User: The target is recombination protein RecR from Polynucleobacter asymbioticus.

Target sequence: MARVEAPQDALGRLIEALRVLPGVGPKSAQRMAFYLLQHDRNGAAVLAQSLGEAVDTVGHCARCNTFSETQICSTCADGRRDPSLLCIVETPADQVMVEQTLSFKGNYFVLMGRISPLDGMGPNEIHFDRLLTRIENPDTGVPIREVVLATNFTSEGEATAHYIGEVLKAKGIKVTRIARGIPVGGELEYVDAGTLARALMDRR

Starting minibinder sequence: MSEEERARRLLERIARVLRRKGFKKGFEVLEAEHLKEEDIDIFYLRIRSGEGEVHDIVVLYPRGKLFVMSVEDVHDYRFYDLQ

This is the structural model for those sequences.
Amino acid sequence: MARVEAPQDALGRLIEALRVLPGVGPKSAQRMAFYLLQHDRNGAAVLAQSLGEAVDTVGHCARCNTFSETQICSTCADGRRDPSLLCIVETPADQVMVEQTLSFKGNYFVLMGRISPLDGMGPNEIHFDRLLTRIENPDTGVPIREVVLATNFTSEGEATAHYIGEVLKAKGIKVTRIARGIPVGGELEYVDAGTLARALMDRR
Amino acid sequence: MSEEERARRLLERIARVLRRKGFKKGFEVLEAEHLKEEDIDIFYLRIRSGEGEVHDIVVLYPRGKLFVMSVEDVHDYRFYDLQ
């Protein structure tokens, strides 16, 4: 099998690098590269610096696993939150949507993934050992009293919620699932805040 | 055929496969719960296996494949073909 040769010049390397983005194919990457080099070199320089800075400084919050420049993100550091109430979401964008309800006062855990049998994605891919450590030995010192499962209403989101729920119930933890007022197959990121607030209020 | 009957027949097929392929020292379903999502069946099973130990598993069946996860040990999960 012949290996595809790496591009030798800076333009080729830029085009290839842009293809790491989801939804960006060879033609799109070329158009983006040409635009940056021909029409917005200042924007290209800012983009390069921002990418480098984000890669070097953005990690994961030690408590909730969301993207954070600090070891403990500002949400987890907020002493006004109820540390005994934990909401599990799939992505940082879903966390933002729950925050926008203005109704949730607990803390989060961001899975950064989902259980997907077809993709071979299991408990390791949702960082379940980190979640269990957080619940069993919370560094806040306050036991988790209730876990709210706010994964998306997709097949994978429901499978993820069911598995997490069964594991946590076996440990004697109260588990609730946000109410299904969100369309089947829908993702929280694309749902208005009022609908999501209702789903949180009606959780079971 | 009712959804409950379909789920029961599917569970019987799953149990035969798991007894043959994954639980060679014994596999008995003691309790079962089922949830059907659009393209996946989810089973919560309490089972007796091996030397009579009782434990819980979650089985995901998207189609033709099984994904079996232990409730007690989150590192213990396996895939099987349903055939």
């Amino acid at each position: 099998m012949a290996r595809v040769e790496a591009p030798q010049d800076a333009l080729g390397r830029l085009i290839e690098a842009l293809r790491v983005l989801p939804g960006v194919g060879p033609k799109s990457a070329q158009r983006m590269a040409f635009y940056l080099l021909q029409h917005d070199r200042n924007g290209a320089a800012v983009l390069a610096q921002s990418l480098g800075e984000a890669v070097d400084t953005v990690g994961h919050c030690a408590r909730c696993n969301t993207f954070s420049e600090t070891q403990i993100c500002s949400t987890c550091a907020d002493g006004r939150r109820d540390p005994s109430l934990l909401c599990i979401v799939e992505t940082p964008a879903d966390q933002v949507m729950v925050e926008q309800t203005l109704s949730f006062k607990g803390n989060y855990f961001v899975l950064m993934g989902r259980i997907s049998p077809l993709d071979g994605m299991g408990p390791n891919e949702i960082h379940f050992d980190r979640l269990l450590t957080r619940i069993e030995n919370p560094d806040t010192g306050v036991p988790i009293r209730e876990v709210v499962l706010a994964t998306n209403f997709t097949s994978e989101g429901e499978a993820t919620a069911h598995y997490i729920g069964e594991v946590l119930k076996a440990k004697g933890i109260k588990v609730t699932r946000i109410a299904r007022g969100i369309p089947v197959g829908g993702e929280l990121e694309y749902v208005d805040a009022g609908t999501l607030a209702r789903a949180l209020m009606d959780r079971r | 055929m009712s959804e409950e009957e379909r789920a029961r027949r599917l569970l019987e097929r799953i149990a035969r496969v798991l007894r043959r392929k994954g639980f060679k020292k014994g596999f008995e379903v003691l309790e079962a719960e089922h949830l059907k999502e659009e393209d996946i069946d989810i089973f919560y099973l309490r089972i007796r296996s091996g030397e009579g130990e009782v434990h819980d598993i979650v089985v995901l069946y998207p189609r033709g494949k099984l994904f079996v996860m232990s409730v007690e040990d989150v590192h213990d999960y396996r895939f099987y073909d349903l055939q």

Advisor: Every structure and every effect on binding discussed here is computed rather than measured.

User: What does E38G/I40L do to the starting binder?

Advisor: The pair is expected to help slightly, and it becomes the current lead. Binder loop position 38 only grazes target S155, whether as glutamate or glycine. On strand 2, I40 rests against target P117 and S155, while L40 keeps just S155. Glycine removes a negative charge and may let the loop turn more easily, but this trial cannot separate the two mutations.

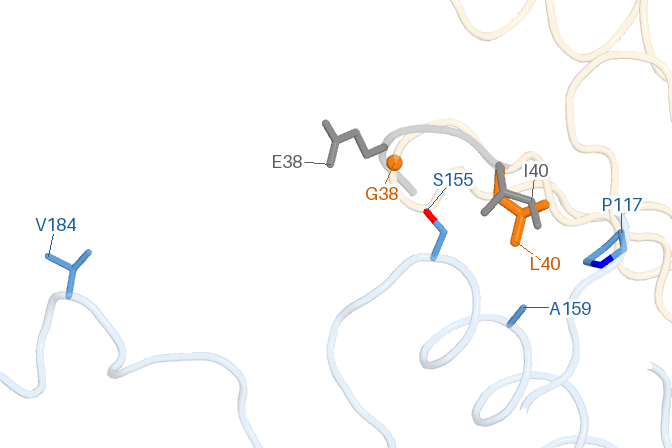
Binder mutations E38G/I40L are shown near target P117, S155 and A159, with old side chains gray, new ones orange and target residues blue. The close-ups each come from a single predicted structure, whose polar contacts are dashed; only those that persist from model to model count as bonds in the text.

User: What about V74P, in the loop after strand 4?

Advisor: V74P is expected to hurt, so the current lead stays. Valine sits in a hydrophobic patch formed by target F128, L132 and V167. Proline gives up L132, though it gains a backbone hydrogen bond to target Y163. Contacts also shift farther away, where binder E37 loses its backbone hydrogen bond to target S155. The rigid ring may alter how the binder sits.

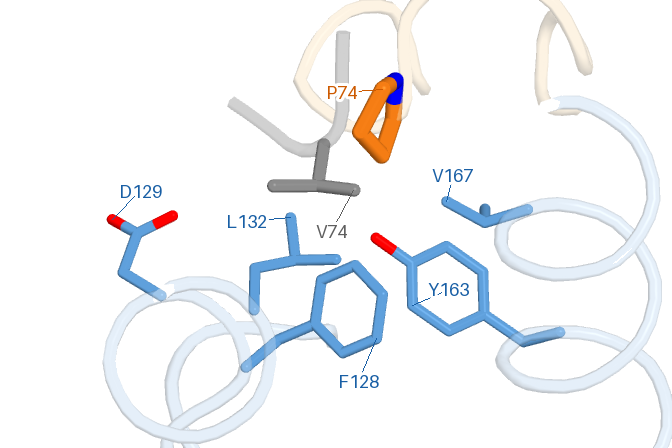
Binder mutation V74P is shown with target F128, L132, Y163 and V167.

User: How does L40I fare?

Advisor: Restoring isoleucine is expected to help a little, and it is carried forward. Both side chains lie against target S155, and binder E37 now also leans on target H162. Isoleucine's preference for strands may contribute. The current lead now differs from the start only by E38G, which suggests that glycine supplies the gain in the first trial.

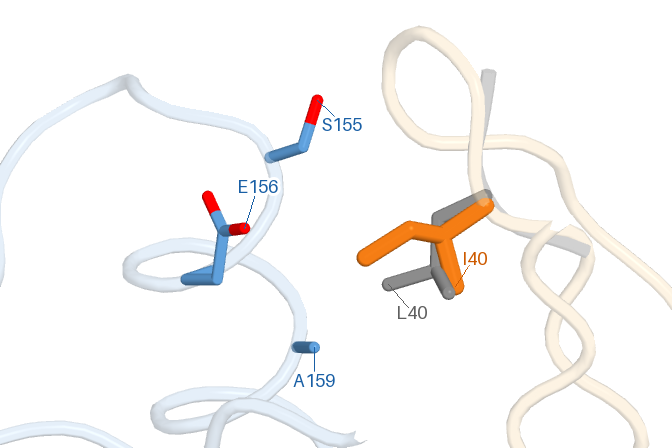
Binder mutation L40I appears beside target S155, E156 and A159.

User: What happens with F79L, on strand 5?

Advisor: It is expected to make little difference and is not kept. Phenylalanine covers target P117 and G120, whereas the smaller leucine only brushes P117. Elsewhere, binder F67 reaches target M121 and binder Y77 hydrogen bonds to target E125, while some contacts with target S155 and H162 disappear. These gains and losses may cancel.

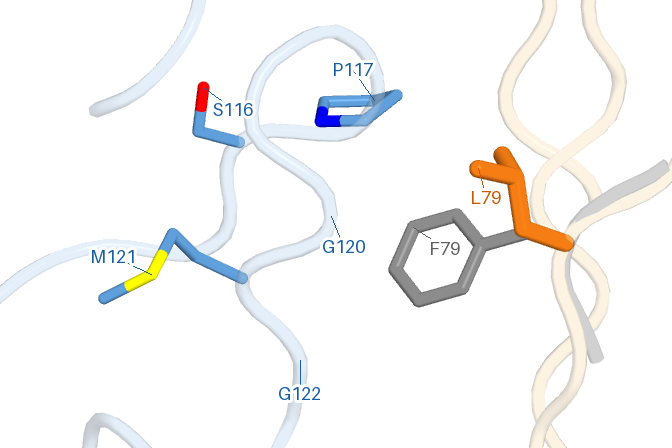
Binder mutation F79L is drawn with target P117, G120 and M121.

User: And F67W/Y77Q, on strands 4 and 5?

Advisor: Together they are expected to hurt, leaving the current lead in place. Tryptophan keeps target P117 and G122 but trades I115 and P123 for G120 and M121. Glutamine still touches target P123, but loses tyrosine's packing and hydrogen bond with N124. Binder M69 also parts from target I115, and binder F79 from target P117. Either the bulkier ring at 67 or the missing ring at 77 could be responsible.

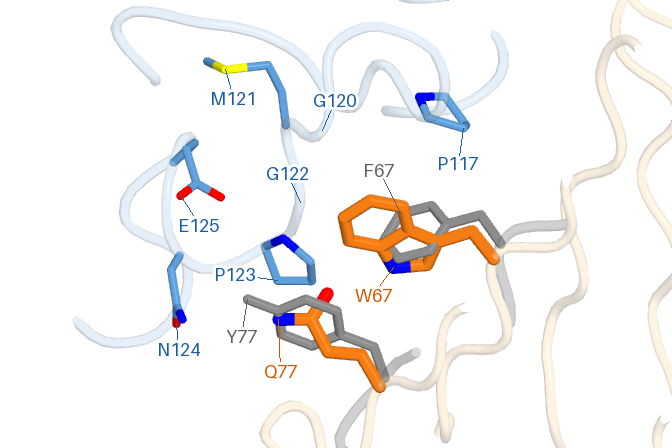
Binder mutations F67W/Y77Q are shown with target P117, G120, M121, P123 and N124.

User: What is the outcome for V71Y, just past strand 4?

Advisor: This mutation is expected to hurt badly, and it is dropped. Valine nestles against target E166 and V167. With tyrosine, the binder cannot be placed reliably on the target, so there are no new contacts to interpret. The large ring may be hard to accommodate among the neighbors it has in this design.

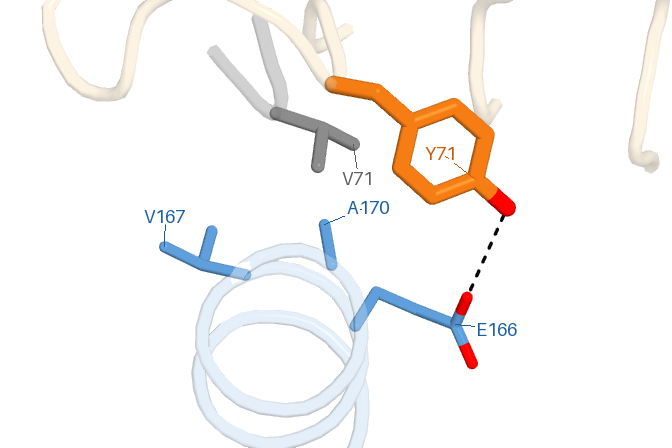
Binder mutation V71Y appears with target E166, V167 and A170.

User: How about L60Y, on strand 3?

Advisor: It is expected neither to help nor to hurt, so L60 stays. Both residues contact target P117 and A159, and tyrosine adds a hydrogen bond to the A159 backbone. However, binder L35 and E37 lose touch with target H162, and binder E33 comes near the like charge of target E166. An added hydrogen bond need not improve the interface as a whole.

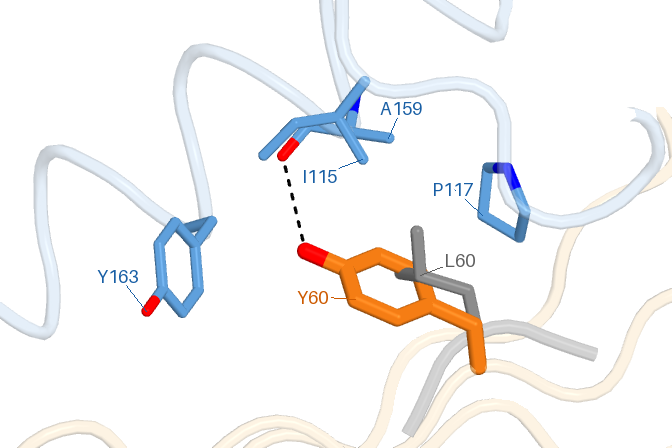
Binder mutation L60Y is shown among target I115, P117, A159 and Y163.

User: What does M69I do on strand 4?

Advisor: M69I is expected to hurt a great deal and is not adopted. Methionine lies among target I115, P123 and Y163, while the isoleucine variant has no trustworthy docked arrangement. A long, flexible side chain may fit this hydrophobic spot more easily, though there are no new contacts to confirm that.

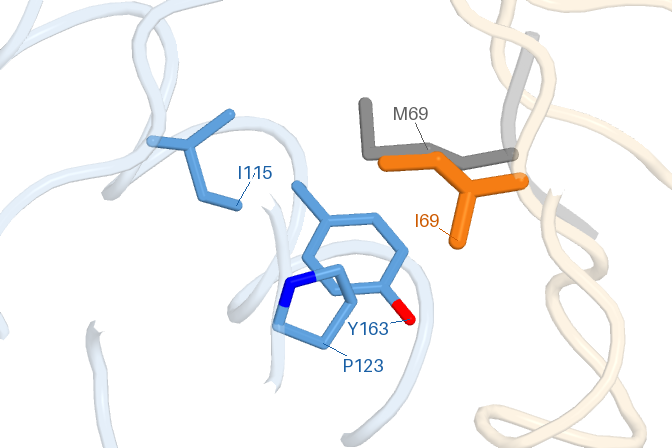
Binder mutation M69I is drawn with target I115, P123 and Y163.

User: What about Y44D, on strand 2?

Advisor: Y44D is expected to help, and it joins E38G in the current lead. Tyrosine hydrogen bonds to target H162 and rests against both H162 and E166. Aspartate keeps the bond and the contact with H162, and a carboxylate may be a better partner for histidine. Yet it also sits near negatively charged target E166, and binder E37 loses its hold on H162, so the contacts explain the gain only in part.

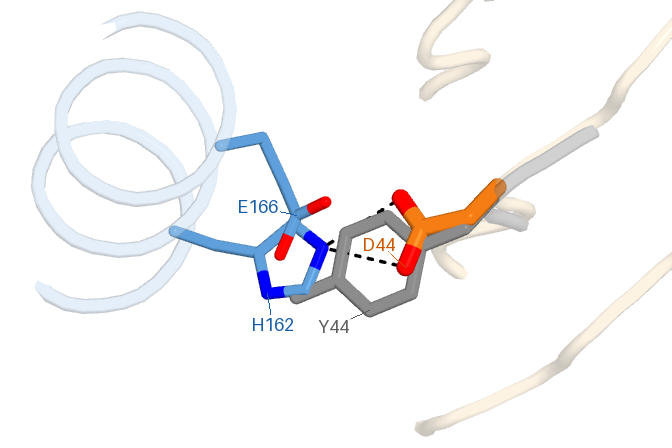
Binder mutation Y44D is shown beside target H162 and E166.

User: How does the loop pair V74P/H75R compare?

Advisor: No real change is expected, and neither mutation is kept. This time proline retains valine's contacts with target F128, L132 and V167. Histidine touches and hydrogen bonds to target D129, whereas arginine forms a salt bridge with it. That charge pairing might offset a cost of proline, but the current lead has also changed since the trial of V74P alone.

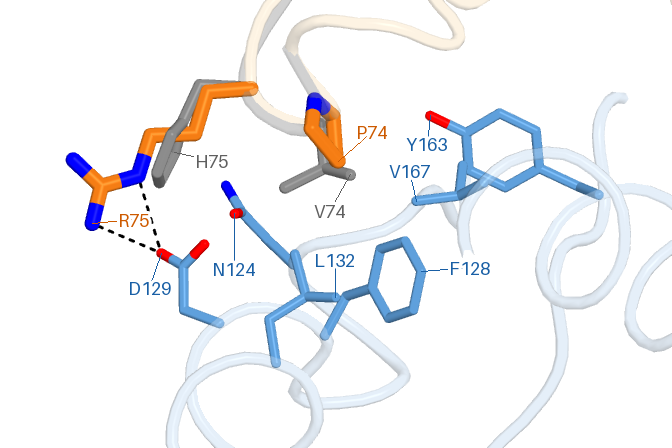
Binder mutations V74P/H75R appear with target F128, D129, L132 and V167.

User: What does M69I do now that the binder carries D44?

Advisor: It is again expected to hurt, though less severely, and M69 remains. Isoleucine reaches the same target residues as methionine: I115, P123 and Y163. Around it, binder F67 loses target P123, binder Y77 no longer packs against target N124, and binder F79 leaves target G120. Despite new contacts elsewhere, its shape may disturb how these neighbors meet the target loop.

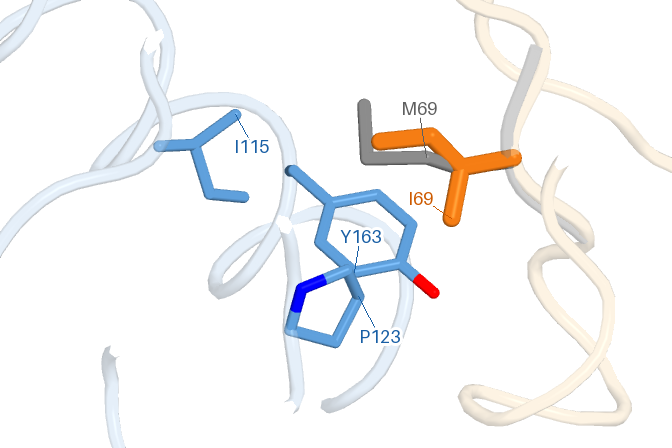
Binder mutation M69I is shown against target I115, P123 and Y163.

User: And L35H/E37Y, on strand 1?

Advisor: The expected effect is about neutral, so the current lead stands. Histidine settles against target H162, which leucine only skims. Tyrosine keeps glutamate's backbone hydrogen bond to target S155 and its contact with E158, and it adds H162. Removing the charge ends a likely repulsion from target E158 but sacrifices a salt bridge with target R180, plausibly an even trade.

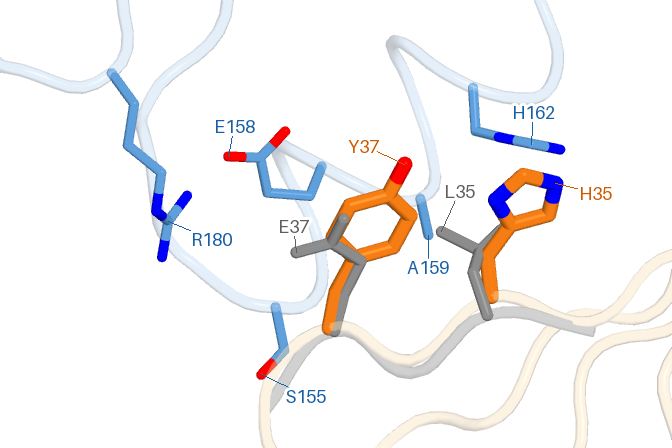
Binder mutations L35H/E37Y are drawn with target S155, E158, H162 and R180.

User: What comes of F67L, on strand 4?

Advisor: Leucine here is expected to help, and the current lead becomes E38G/Y44D/F67L. Phenylalanine touches target I115, P117, G122 and P123, while leucine keeps only P117. Meanwhile, binder I40 gains target E156 and binder K65 gains target P117. The smaller side chain may let the surrounding sheet settle more comfortably, even though it touches less of the target itself.

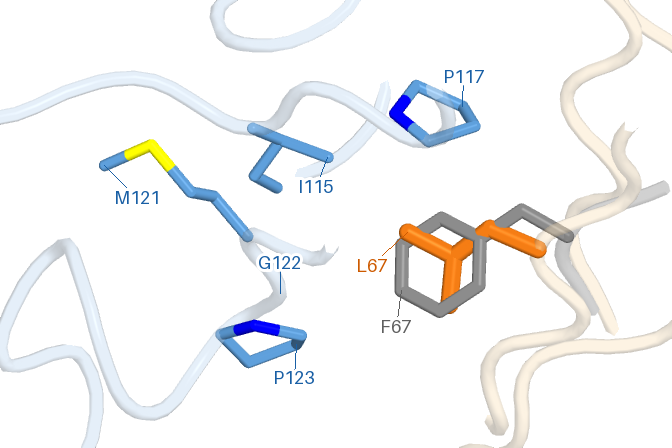
Binder mutation F67L is shown with target I115, P117, G122 and P123.

User: How does M69T fare?

Advisor: Predicted binding is essentially unchanged, and the mutation is not carried forward. Threonine holds on to target P123 and Y163 but lacks methionine's reach to I115. Like isoleucine, it branches close to the backbone, so branching alone cannot explain the M69I results. The binder also now has L67 nearby, which may make position 69 more tolerant.

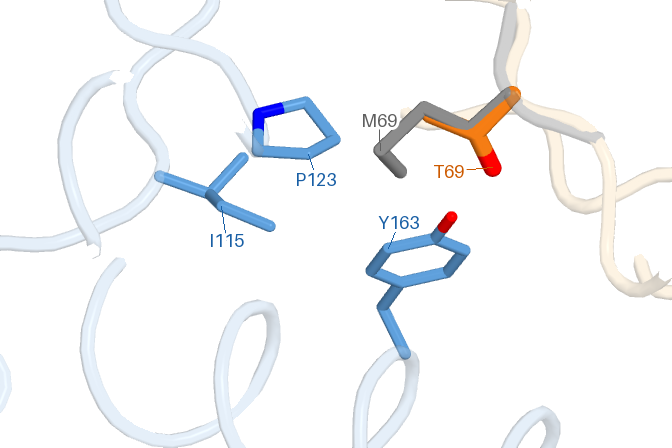
Binder mutation M69T appears beside target I115, P123 and Y163.

User: What about V71Y/V74F, both in the same loop?

Advisor: The pair is expected neither to help nor to hurt, and both valines stay. Y71 keeps target E166 and V167, adds Y163 and hydrogen bonds to H162. F74 keeps target F128 and L132 but exchanges V167 for D129. Binder S70 loses its backbone hydrogen bond to target Y163. Tyrosine at 71 is therefore tolerated here, although whether that is due to V74F or to the intervening Y44D and F67L is unresolved.

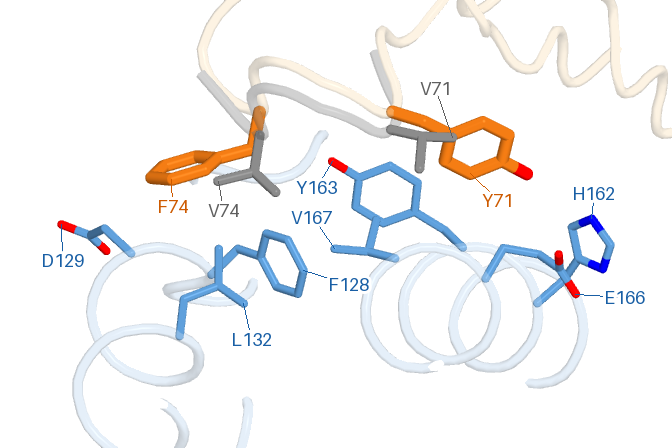
Binder mutations V71Y/V74F are shown with target F128, L132, H162, Y163, E166 and V167.

User: What happens with K65L/S70I, on strand 4?

Advisor: These mutations are expected to hurt severely, so the current lead is retained. K65 lies against target P117 and L118, and S70 makes a backbone hydrogen bond to target Y163. The variant yields no dependable bound structure. Both mutations replace polar side chains with hydrophobic ones, but the contacts cannot show which does the damage.

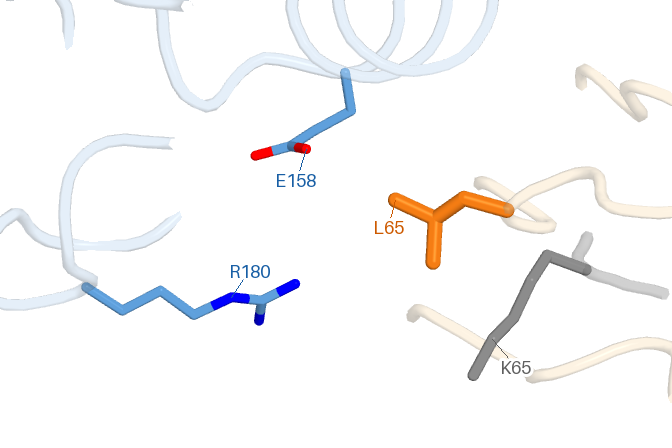
Binder mutation K65L is shown near target E158 and R180, with the old binder laid onto the new pose.

User: How about M69P?

Advisor: Proline is expected to hurt greatly, and it is set aside. Methionine contacts target I115, P123 and Y163, whereas the variant's position on the target is too uncertain to read. Proline lacks a backbone amide hydrogen and fits poorly within sheets, so it probably distorts strand 4.

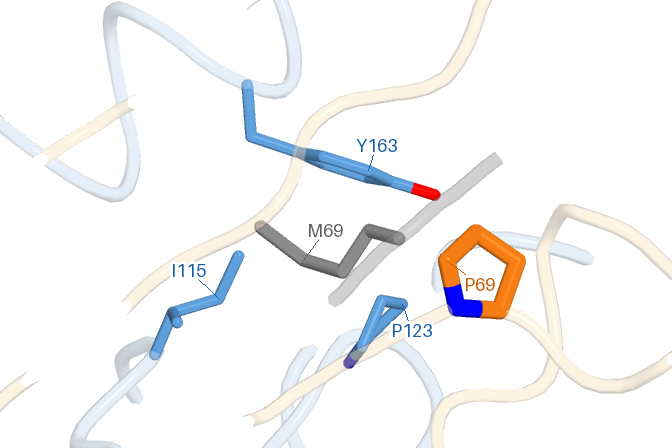
Binder mutation M69P is drawn with target I115, P123 and Y163.

User: And K21E/M69L?

Advisor: Little change is expected, and the current lead stays as it is. Binder position 21, on helix 1, makes no lasting contact with the target with either charge. Leucine at 69 keeps target P123 and Y163 and loses I115, as threonine does. Reaching I115 thus seems dispensable in this design.

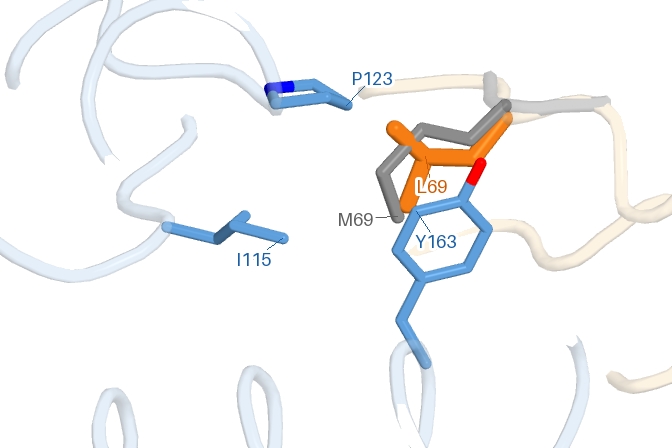
Binder mutation M69L appears with target I115, P123 and Y163.

User: Which design is best overall, and what does this target want from a binder?

Advisor: The best is E38G/Y44D/F67L, which is predicted to bind far better than the start and has a confidently modelled interface.

Its sequence: MSEEERARRLLERIARVLRRKGFKKGFEVLEAEHLKEGDIDIFDLRIRSGEGEVHDIVVLYPRGKLLVMSVEDVHDYRFYDLQ

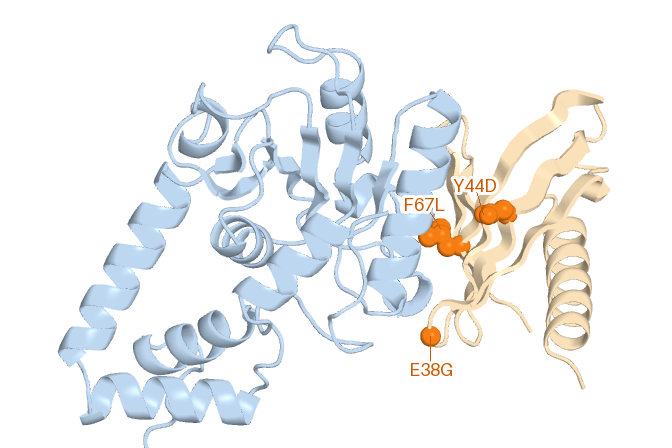
The whole final complex is shown with the target pale blue, the binder pale orange and the side chains that differ from the start as orange spheres.

The predictions favor a sheet with moderately sized hydrophobic side chains facing the target's P117 loop and Y163 helix. Binder L60, P62, K65 and L67 gather around target P117, with leucine preferred to phenylalanine at 67. Binder V58 and M69 meet target Y163, and threonine or leucine also serves at 69 alongside L67. Valines suffice at binder 71, against target E166 and V167, and at 74, against target F128, L132 and V167.

Polar contacts surround this core. Binder E37 and D39 hydrogen bond to target S155, binder S70 to target Y163 through the backbone, and binder Y77 to target N124. Aspartate is favored over tyrosine at binder 44, facing target H162, and glycine is slightly favored at 38.

The predictions argue against proline or isoleucine at binder 69 and against the pairs K65L/S70I and F67W/Y77Q. V71Y and V74P are risky, since each is expected to hurt alone and is only neutral with a partner mutation in a later design. No trial that introduces a larger aromatic ring improves predicted binding, so fit appears to matter more here than bulk.